# Varying a minibinder against a NUDIX domain protein

Our target was a NUDIX domain-containing protein from Bacillales.

Target sequence: MYPRANTLGLMIKDNCILLEEFEGKHSKGTGLYYRPIGGTIELGERSDVALIREYSEELGVDISINRYMSCIENIFKIDESVGHEITQIYLVDFKDTNLYEKDLFTVTEGNRVSYAMWIEKEDIITGKKILYPDGLTELLRRGFA

Starting minibinder, our first baseline: NQKELEQLVIEHRKANDPATARLMRELHQVALNPKHAAAIEAMIEEVKGLDMEAARKLIEETVERLKAQ

Predicted complex (target, then binder):
């Protein structure tokens, strides 16, 4: 068992970030929580290539990599099991600028469907909406205004 | 049809609560099955004449019925 190599995209529109919405149990409680679009980096795959692939698979859209932002490491527990992720974070843009006009995106992950939507940075920064992974909210506070 | 479903989801998601978020996800999940298309279309049309509470209840009943199939 190894740490999970992960990558996530920060897609920004004005004061909003495109985030996937989840409902259920999470490390800080039960309810709504949010994550950027992305996923596991496969063996032999560069993290930026993986991120482009994940947007294509999950949203059916093409993106461009604007710039590398940071690496975030998370170690956490779920029911006595240790979770460990190393996450590469990129600032990304839609290639089709009409997509910035959409309010709701269907996310497909295997047999499951979820939604992504534009979430106000203020809701994340104030803690009204919970963002994972841990450390990402602080990254937003420091440099993405 | 798909656009109307998305608008319904957007409207109800304004409640910003976990139970409604779960219901909207379950609605979309049953809507993926083509055998449910007619029932989903009928439900979308029927909610147009209802207030938010009544619409939510009809959505709940429809989702529960379709999940049982």
């Amino acid at each position: 068992m190894y740490p999970r190599a992960n990558t996530l995209g920060l897609m920004i529109k004005d004061n909003c970030i495109l985030l996937e919405e989840f409902e259920g149990k999470h490390s800080k409680g039960t309810g709504l929580y949010y994550r950027p679009i992305g996923g596991t980096i496969e063996l032999g795959e560069r993290s930026d290539v993986a991120l482009i692939r994940e947007y294509s698979e999950e949203l059916g859209v093409d993106i461009s990599i604007n710039r590398y932002m940071s690496c975030i490491e998370n170690i956490f527990k779920i029911d006595e099991s240790v979770g460990h992720e190393i996450t590469q974070i990129y600032l990304v843009d839609f290639k089709d600028t009409n997509l910035y006009e959409k309010d709701l995106f269907t996310v497909t992950e295997g047999n499951r469907v979820s939604y992504a939507m534009w979430i106000e940075k203020e809701d994340i920064i104030t803690g009204k909406k919970i963002l994972y992974p841990d450390g990402l909210t602080e990254l937003l506070r420091r440099g993405f205004a | 049809n798909q656009k109307e479903l998305e608008q319904l989801v957007i409207e109800h998601r304004k409640a910003n609560d976990p139970a409604t978020a779960r219901l909207m996800r379950e609605l979309h999940q049953v809507a993926l099955n083509p055998k449910h298309a007619a029932a989903i279309e009928a439900m979308i049309e029927e909610v147009k004449g209802l207030d938010m509470e009544a619409a939510r209840k009809l959505i709940e009943e429809t989702v529960e019925r379709l999940k049982a199939q």

All structures and binding effects here were computed rather than measured.

## Val9Gly and Leu32Asn

In the binder's first helix, Val9 rested against target Leu104 and Tyr115; in its second, Leu32 met target Val113. Scoring Val9Gly with Leu32Asn suggested much poorer binding. No reliable pose emerged, perhaps because both mutations removed hydrophobic surface, and glycine also destabilizes helices.

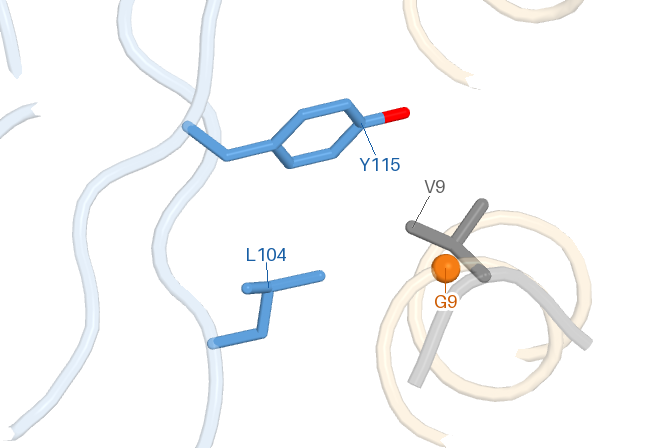
Val9Gly beside target Leu104 and Tyr115, with the old side chain gray, the new orange and the target blue. Each close-up shows one of several predicted models, with close polar atoms joined by dashes; the text counts only contacts that most of the models share.

## Arg22Gln and Arg25Gln

Binder Arg22 formed a salt bridge with target Glu23, while Arg25 touched target Val113, near the like-charged Arg112. The short version for these glutamines: likely worse binding. The placement became uncertain. Losing the bridge may have outweighed any relief from repulsion.

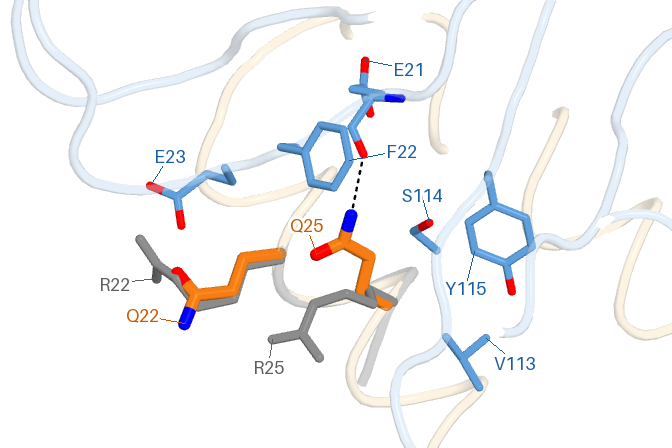
Arg25Gln and Arg22Gln near target Glu23 and Val113.

## Glu6Gln, Pro18Ile and His28Phe

Binder Glu6 grazed target Leu104, Pro18 met target Glu23 and Gly31, and His28 lay against target Thr106, Val113 and Tyr115. We can annotate this mutant as probably a worse binder. Without a dependable pose, we could not single out a cause.

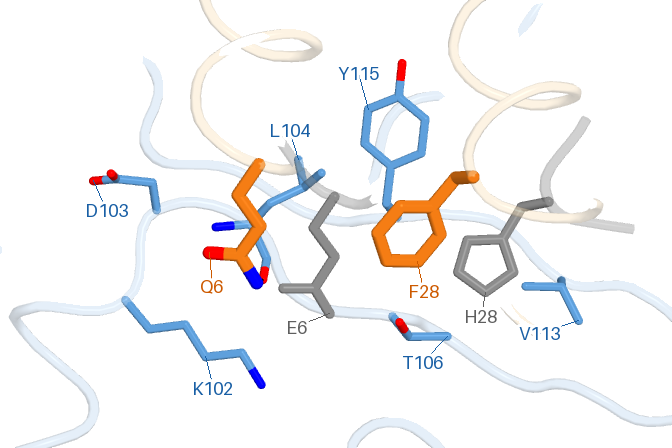
His28Phe and Glu6Gln near target Leu104, Thr106 and Tyr115.

## Arg25Glu and His28Tyr

Binder Arg25 and His28 shared target Val113, with Arg25 also near target Arg112. Engineered into the baseline, these mutations were predicted to loosen binding greatly. No convincing complex formed. Glutamate might have complemented Arg112, but the target's acidic Glu21 and Glu23 could have opposed it.

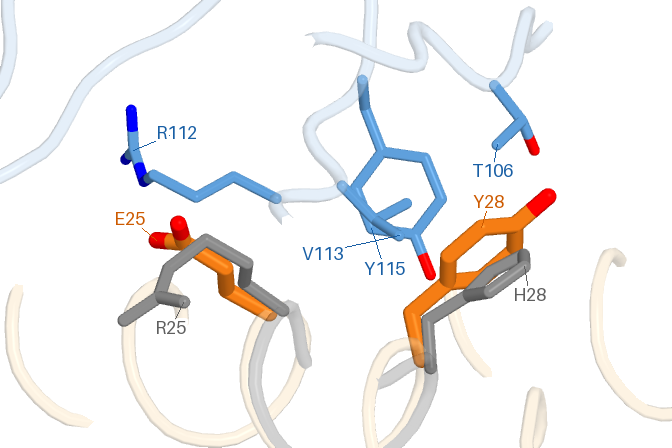
His28Tyr and Arg25Glu, overlaid on the baseline pose, near target Arg112, Val113 and Tyr115.

## Arg13Tyr and Pro18Arg

Binder Arg13 paired with target Glu21 and touched Met117; Pro18, starting the second helix, met target Glu23 and Gly31. Here was the call: predicted binding was sharply down. The pose was unresolved, plausibly in part because tyrosine cannot replace a salt bridge.

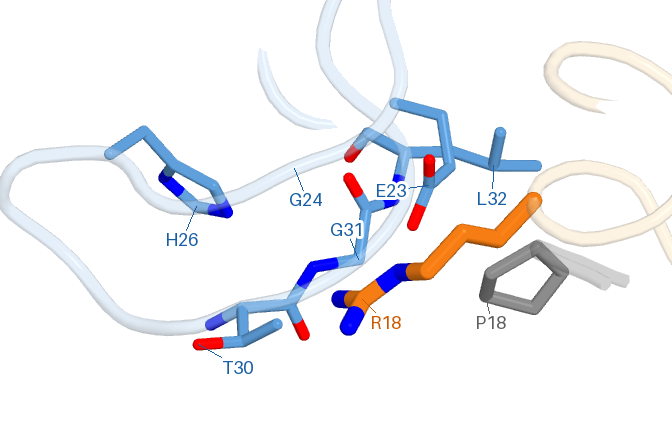
Pro18Arg, overlaid on the baseline pose, near target Glu23 and Gly31.

## Glu4Thr, Arg25Gln and Gln29Glu

Binder Glu4 had no lasting partner, Arg25 touched target Val113, and Gln29 hydrogen-bonded to the backbone of target Asn111. Scoring this trio suggested far poorer binding. The model found no firm placement. Glutamate lacks glutamine's hydrogen-bond donor, which may have mattered.

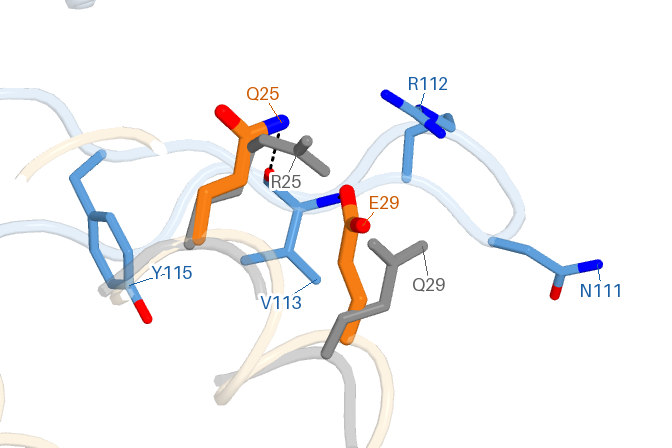
Arg25Gln and Gln29Glu near target Asn111 and Val113.

## Arg25His and His28Phe

Binder Arg25 still sat by target Arg112 and Val113, and His28 by target Thr106, Val113 and Tyr115. The short version: likely much better binding. This became the baseline.

His25 hydrogen-bonded to the side chain and backbone of target Glu21 and leaned on Tyr115. Phe28 kept the old contacts and added target Ser114. Binder Gln2 and Glu6 gained hydrogen bonds to target Thr106, though Pro18 left its former partners. Histidine probably traded repulsion for hydrogen bonding, while phenylalanine suited a largely nonpolar patch. Since Phe28 had also appeared in a losing mutant, its companions evidently mattered.

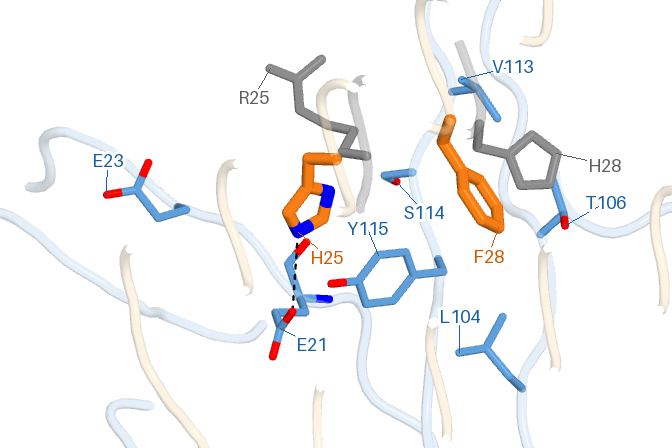
His28Phe and Arg25His near target Glu21, Ser114 and Tyr115.

## Phe28Tyr, Gln29Arg and Leu32Glu

Binder Phe28 covered the target's Val113 to Tyr115 stretch, Gln29 bonded to the backbone at Asn111 and Val113, and Leu32 touched Val113. Our annotation reads: probably a far worse binder. No trustworthy pose remained. Added charges and a hydroxyl may have suited this patch poorly.

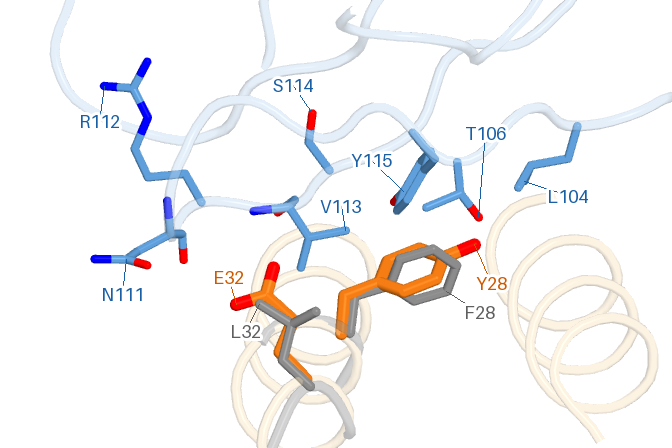
Phe28Tyr and Leu32Glu, overlaid on the baseline pose, near target Val113 and Tyr115.

## Ile10Val, Arg22Glu and Met24Ile

Binder Ile10 contacted target Asp103 and Leu104, Arg22 bridged to target Glu23, and Met24 touched target Tyr115. Built into the baseline, these mutations loosened predicted binding substantially. The arrangement was uncertain, but a glutamate facing Glu23 could have turned attraction into repulsion.

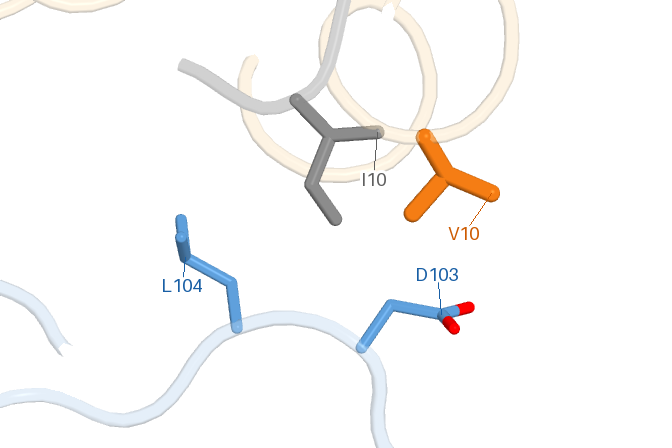
Ile10Val beside target Asp103 and Leu104.

## Asn16Asp and Arg22Lys

In the binder's loop, Asn16 only brushed target Leu32, Tyr34 and Lys129; Arg22 paired with target Glu23. The call here: predicted binding was up, and both mutations entered the baseline.

Asp16 formed salt bridges with target Lys128 and Lys129. Lys22 still touched Glu23 without bridging, and binder His25 gained a hydrogen bond to target Ser114. The new charge pairs plausibly outweighed the lost one, although neither mutation was tested alone.

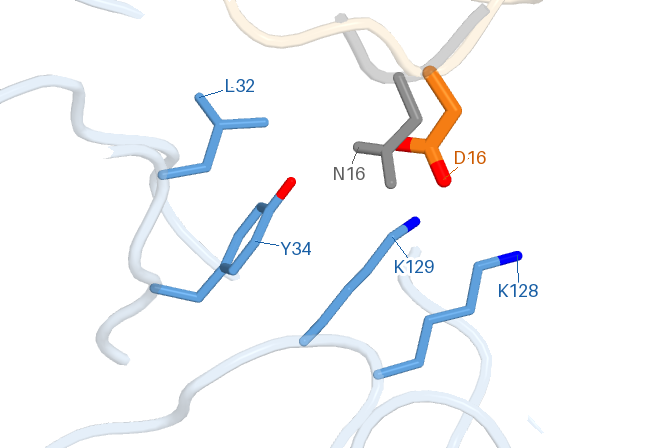
Asn16Asp near target Lys128 and Lys129.

## Arg13Glu, Pro18Thr and Leu32Phe

Binder Arg13 bridged to target Glu21, Pro18 now touched the target's Leu32, and the binder's own Leu32 met target Asn111 and Val113. Scoring suggested much poorer binding. No credible pose appeared, possibly because Glu13 would repel Glu21.

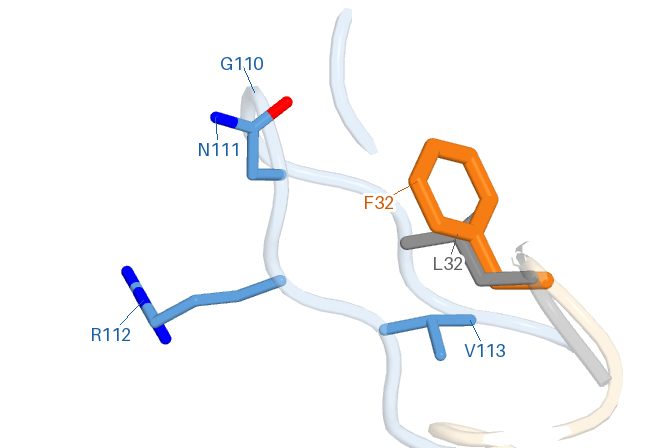
Leu32Phe, overlaid on the baseline pose, near target Asn111 and Val113.

## Ala21Leu and Leu32Gln

Binder Ala21, in the second helix, touched target Leu32; binder Leu32 met target Asn111 and Val113. In short: likely much worse binding.

Leu21 kept its partner, while Gln32 retained only Val113. Binder Arg13 gained target Tyr115 and Met117, but Asp16 lost its salt bridges. The bulkier leucine may have shifted the binder, stranding that charge.

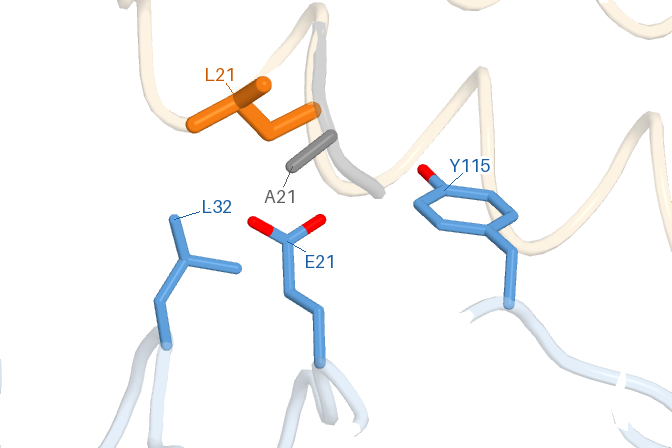
Ala21Leu near target Glu21, Leu32 and Tyr115.

## Val9Leu, Ile10Phe and Leu32Tyr

Binder Val9 and Ile10 shared target Leu104, while binder Leu32 lay by target Asn111 and Val113. We can mark this mutant as probably a worse binder.

Tyr32 additionally reached target Thr108 and hydrogen-bonded to the Gly110 backbone, and Phe10 kept its partners. However, Leu9 lost target Leu104, and binder Phe28 lost target Tyr115. The larger side chains may have extended the edge while disturbing the center.

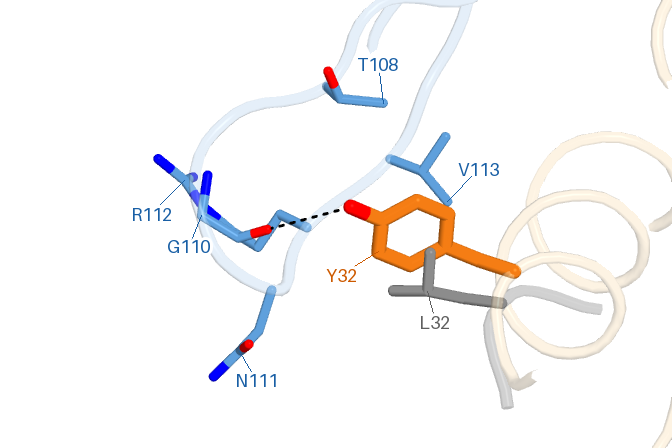
Leu32Tyr near target Thr108, Gly110 and Val113.

## Glu6Asp, Ile10Glu and Gln29Met

Binder Glu6 hydrogen-bonded to target Thr106, Ile10 touched target Asp103 and Leu104, and Gln29 bonded to the target backbone. Introduced together, the mutations were expected to weaken binding greatly. The pose was unreliable. Glu10 may have repelled Asp103, and methionine could not supply glutamine's hydrogen bonds.

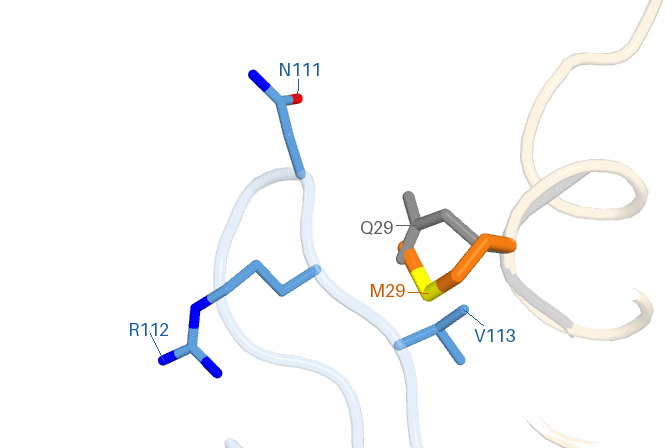
Gln29Met, overlaid on the baseline pose, near target Asn111 and Val113.

## Glu6Gln, Val9Phe and Arg13Ala

Along the first helix, binder Glu6 engaged target Thr106, Val9 met target Leu104 and Tyr115, and Arg13 paired with target Glu21. Here was the call: computed binding was far down. No clear placement survived. Alanine removed the bridging charge, and phenylalanine may have crowded valine's site.

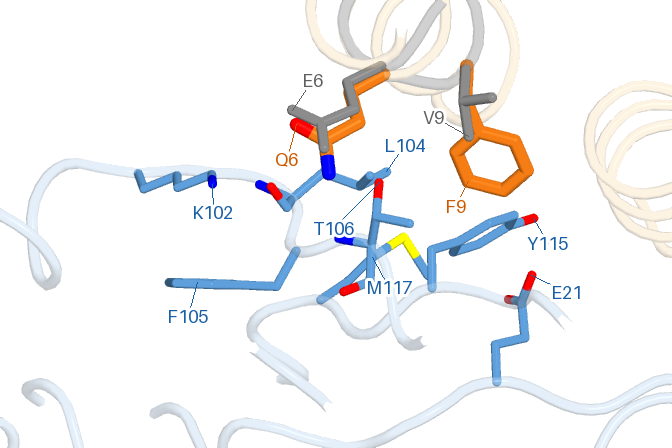
Glu6Gln and Val9Phe, overlaid on the baseline pose, near target Leu104, Thr106 and Tyr115.

## Ala21Leu and Ala37Arg

Binder Ala21 touched target Leu32, whereas Ala37, in the third helix, had no regular partner. Scoring the pair suggested poorer binding.

Arg37 made no lasting contact. Leu21 stayed on target Leu32, binder Arg13 again gained target Tyr115 and Met117, and Asp16 again lost its bridges. That repetition pointed to Leu21 as the likely source of the rearrangement.

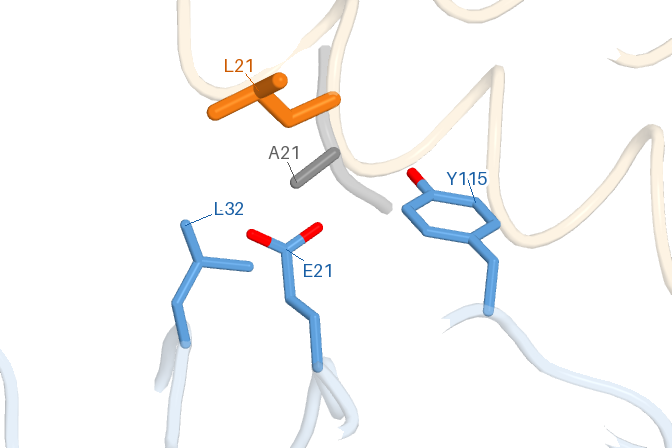
Ala21Leu beside target Leu32, with Glu21 and Tyr115.

## Gln2Leu and Val9Met

Binder Gln2 hydrogen-bonded to target Thr106, and Val9 nestled against target Leu104 and Tyr115. The short version: likely far worse binding.

Leu2 lost its hold on the target. Met9 kept valine's partners, but binder Met24 left target Tyr115 and His25 lost its bond to target Ser114. The longer methionine may have displaced the neighboring helix.

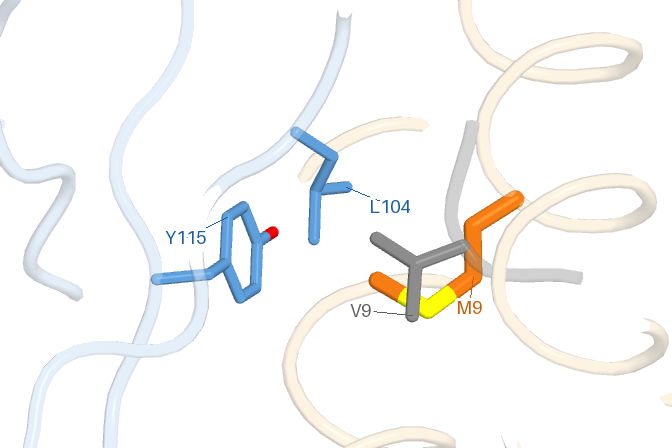
Val9Met beside target Leu104 and Tyr115.

## Glu6Lys, Met24Leu and Phe28Val

Binder Glu6 bonded to target Thr106, while Met24 and Phe28 shared target Tyr115. The annotation here: probably a much worse binder. The complex was poorly defined. Valine likely covered too little of the ring's patch, and lysine could not accept glutamate's hydrogen bond.

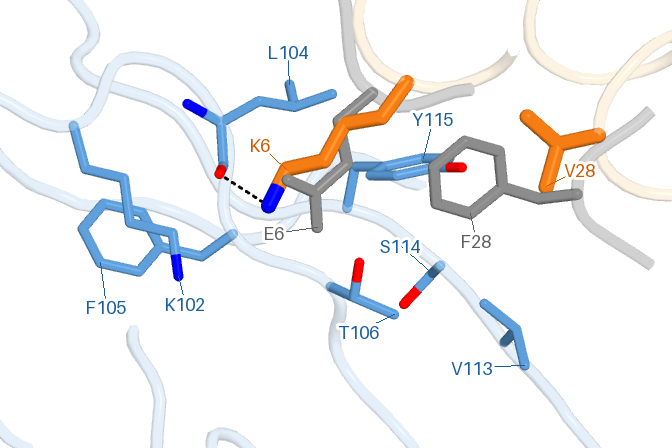
Phe28Val and Glu6Lys near target Thr106, Val113 and Tyr115.

## Asp16Asn, Ala21Leu and Leu32Gln

Binder Asp16 bridged to target Lys128 and Lys129, Ala21 touched target Leu32, and binder Leu32 met target Asn111 and Val113. Engineered into the baseline, these mutations tightened predicted binding, and all were kept.

Asn16 hydrogen-bonded to target Asp123 and Lys129. Leu21 touched target Leu32, Gln32 touched target Val113, and binder Arg13 added target Tyr115 and Met117. Only Asn16 distinguished this mutant from the Ala21Leu and Leu32Gln pair that had fared far worse. With Leu21 present, the loop probably lay nearer Asp123, which would welcome an amide but repel an aspartate.

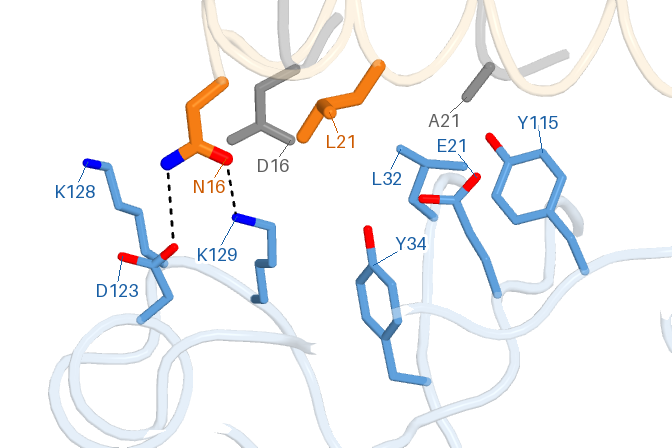
Asp16Asn and Ala21Leu near target Leu32, Asp123 and Lys129.

## What this target wants from a binder

That last mutant was the best overall, with a confidently modelled interface and far better predicted binding than the start. It carried Ala21Leu, Arg22Lys, Arg25His, His28Phe and Leu32Gln, with position 16 back to asparagine.

Final sequence: NQKELEQLVIEHRKANDPATLKLMHELFQVAQNPKHAAAIEAMIEEVKGLDMEAARKLIEETVERLKAQ

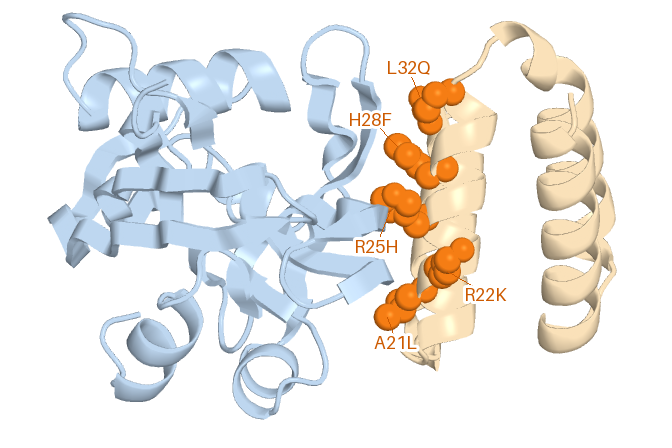
The final complex, target pale blue and binder pale orange, with side chains that differ from the start as orange spheres.

The predictions favored a hydrophobic center, with binder Val9, Ile10 and Phe28 gathered around target Leu104 and Tyr115. Around it, they favored specific polar partners: binder Arg13 and His25 for target Glu21, Glu6 for target Thr106, and Gln29 for the backbone of target Val113. Binder position 22 did best with lysine or arginine beside target Glu23, while position 32 accommodated leucine or glutamine against target Val113.

Binder positions 16 and 21 were best chosen together. Aspartate at 16 reached the target's lysines with alanine at 21, whereas leucine at 21 called for neutral asparagine.

The predictions disfavored mutants with glycine or larger residues at binder position 9, acids at 10, 13, 22 or 25, tyrosine or valine at 28, or replacements for Glu6, Arg13 or Gln29. Those mutations always came with others, so each warning remains an inference.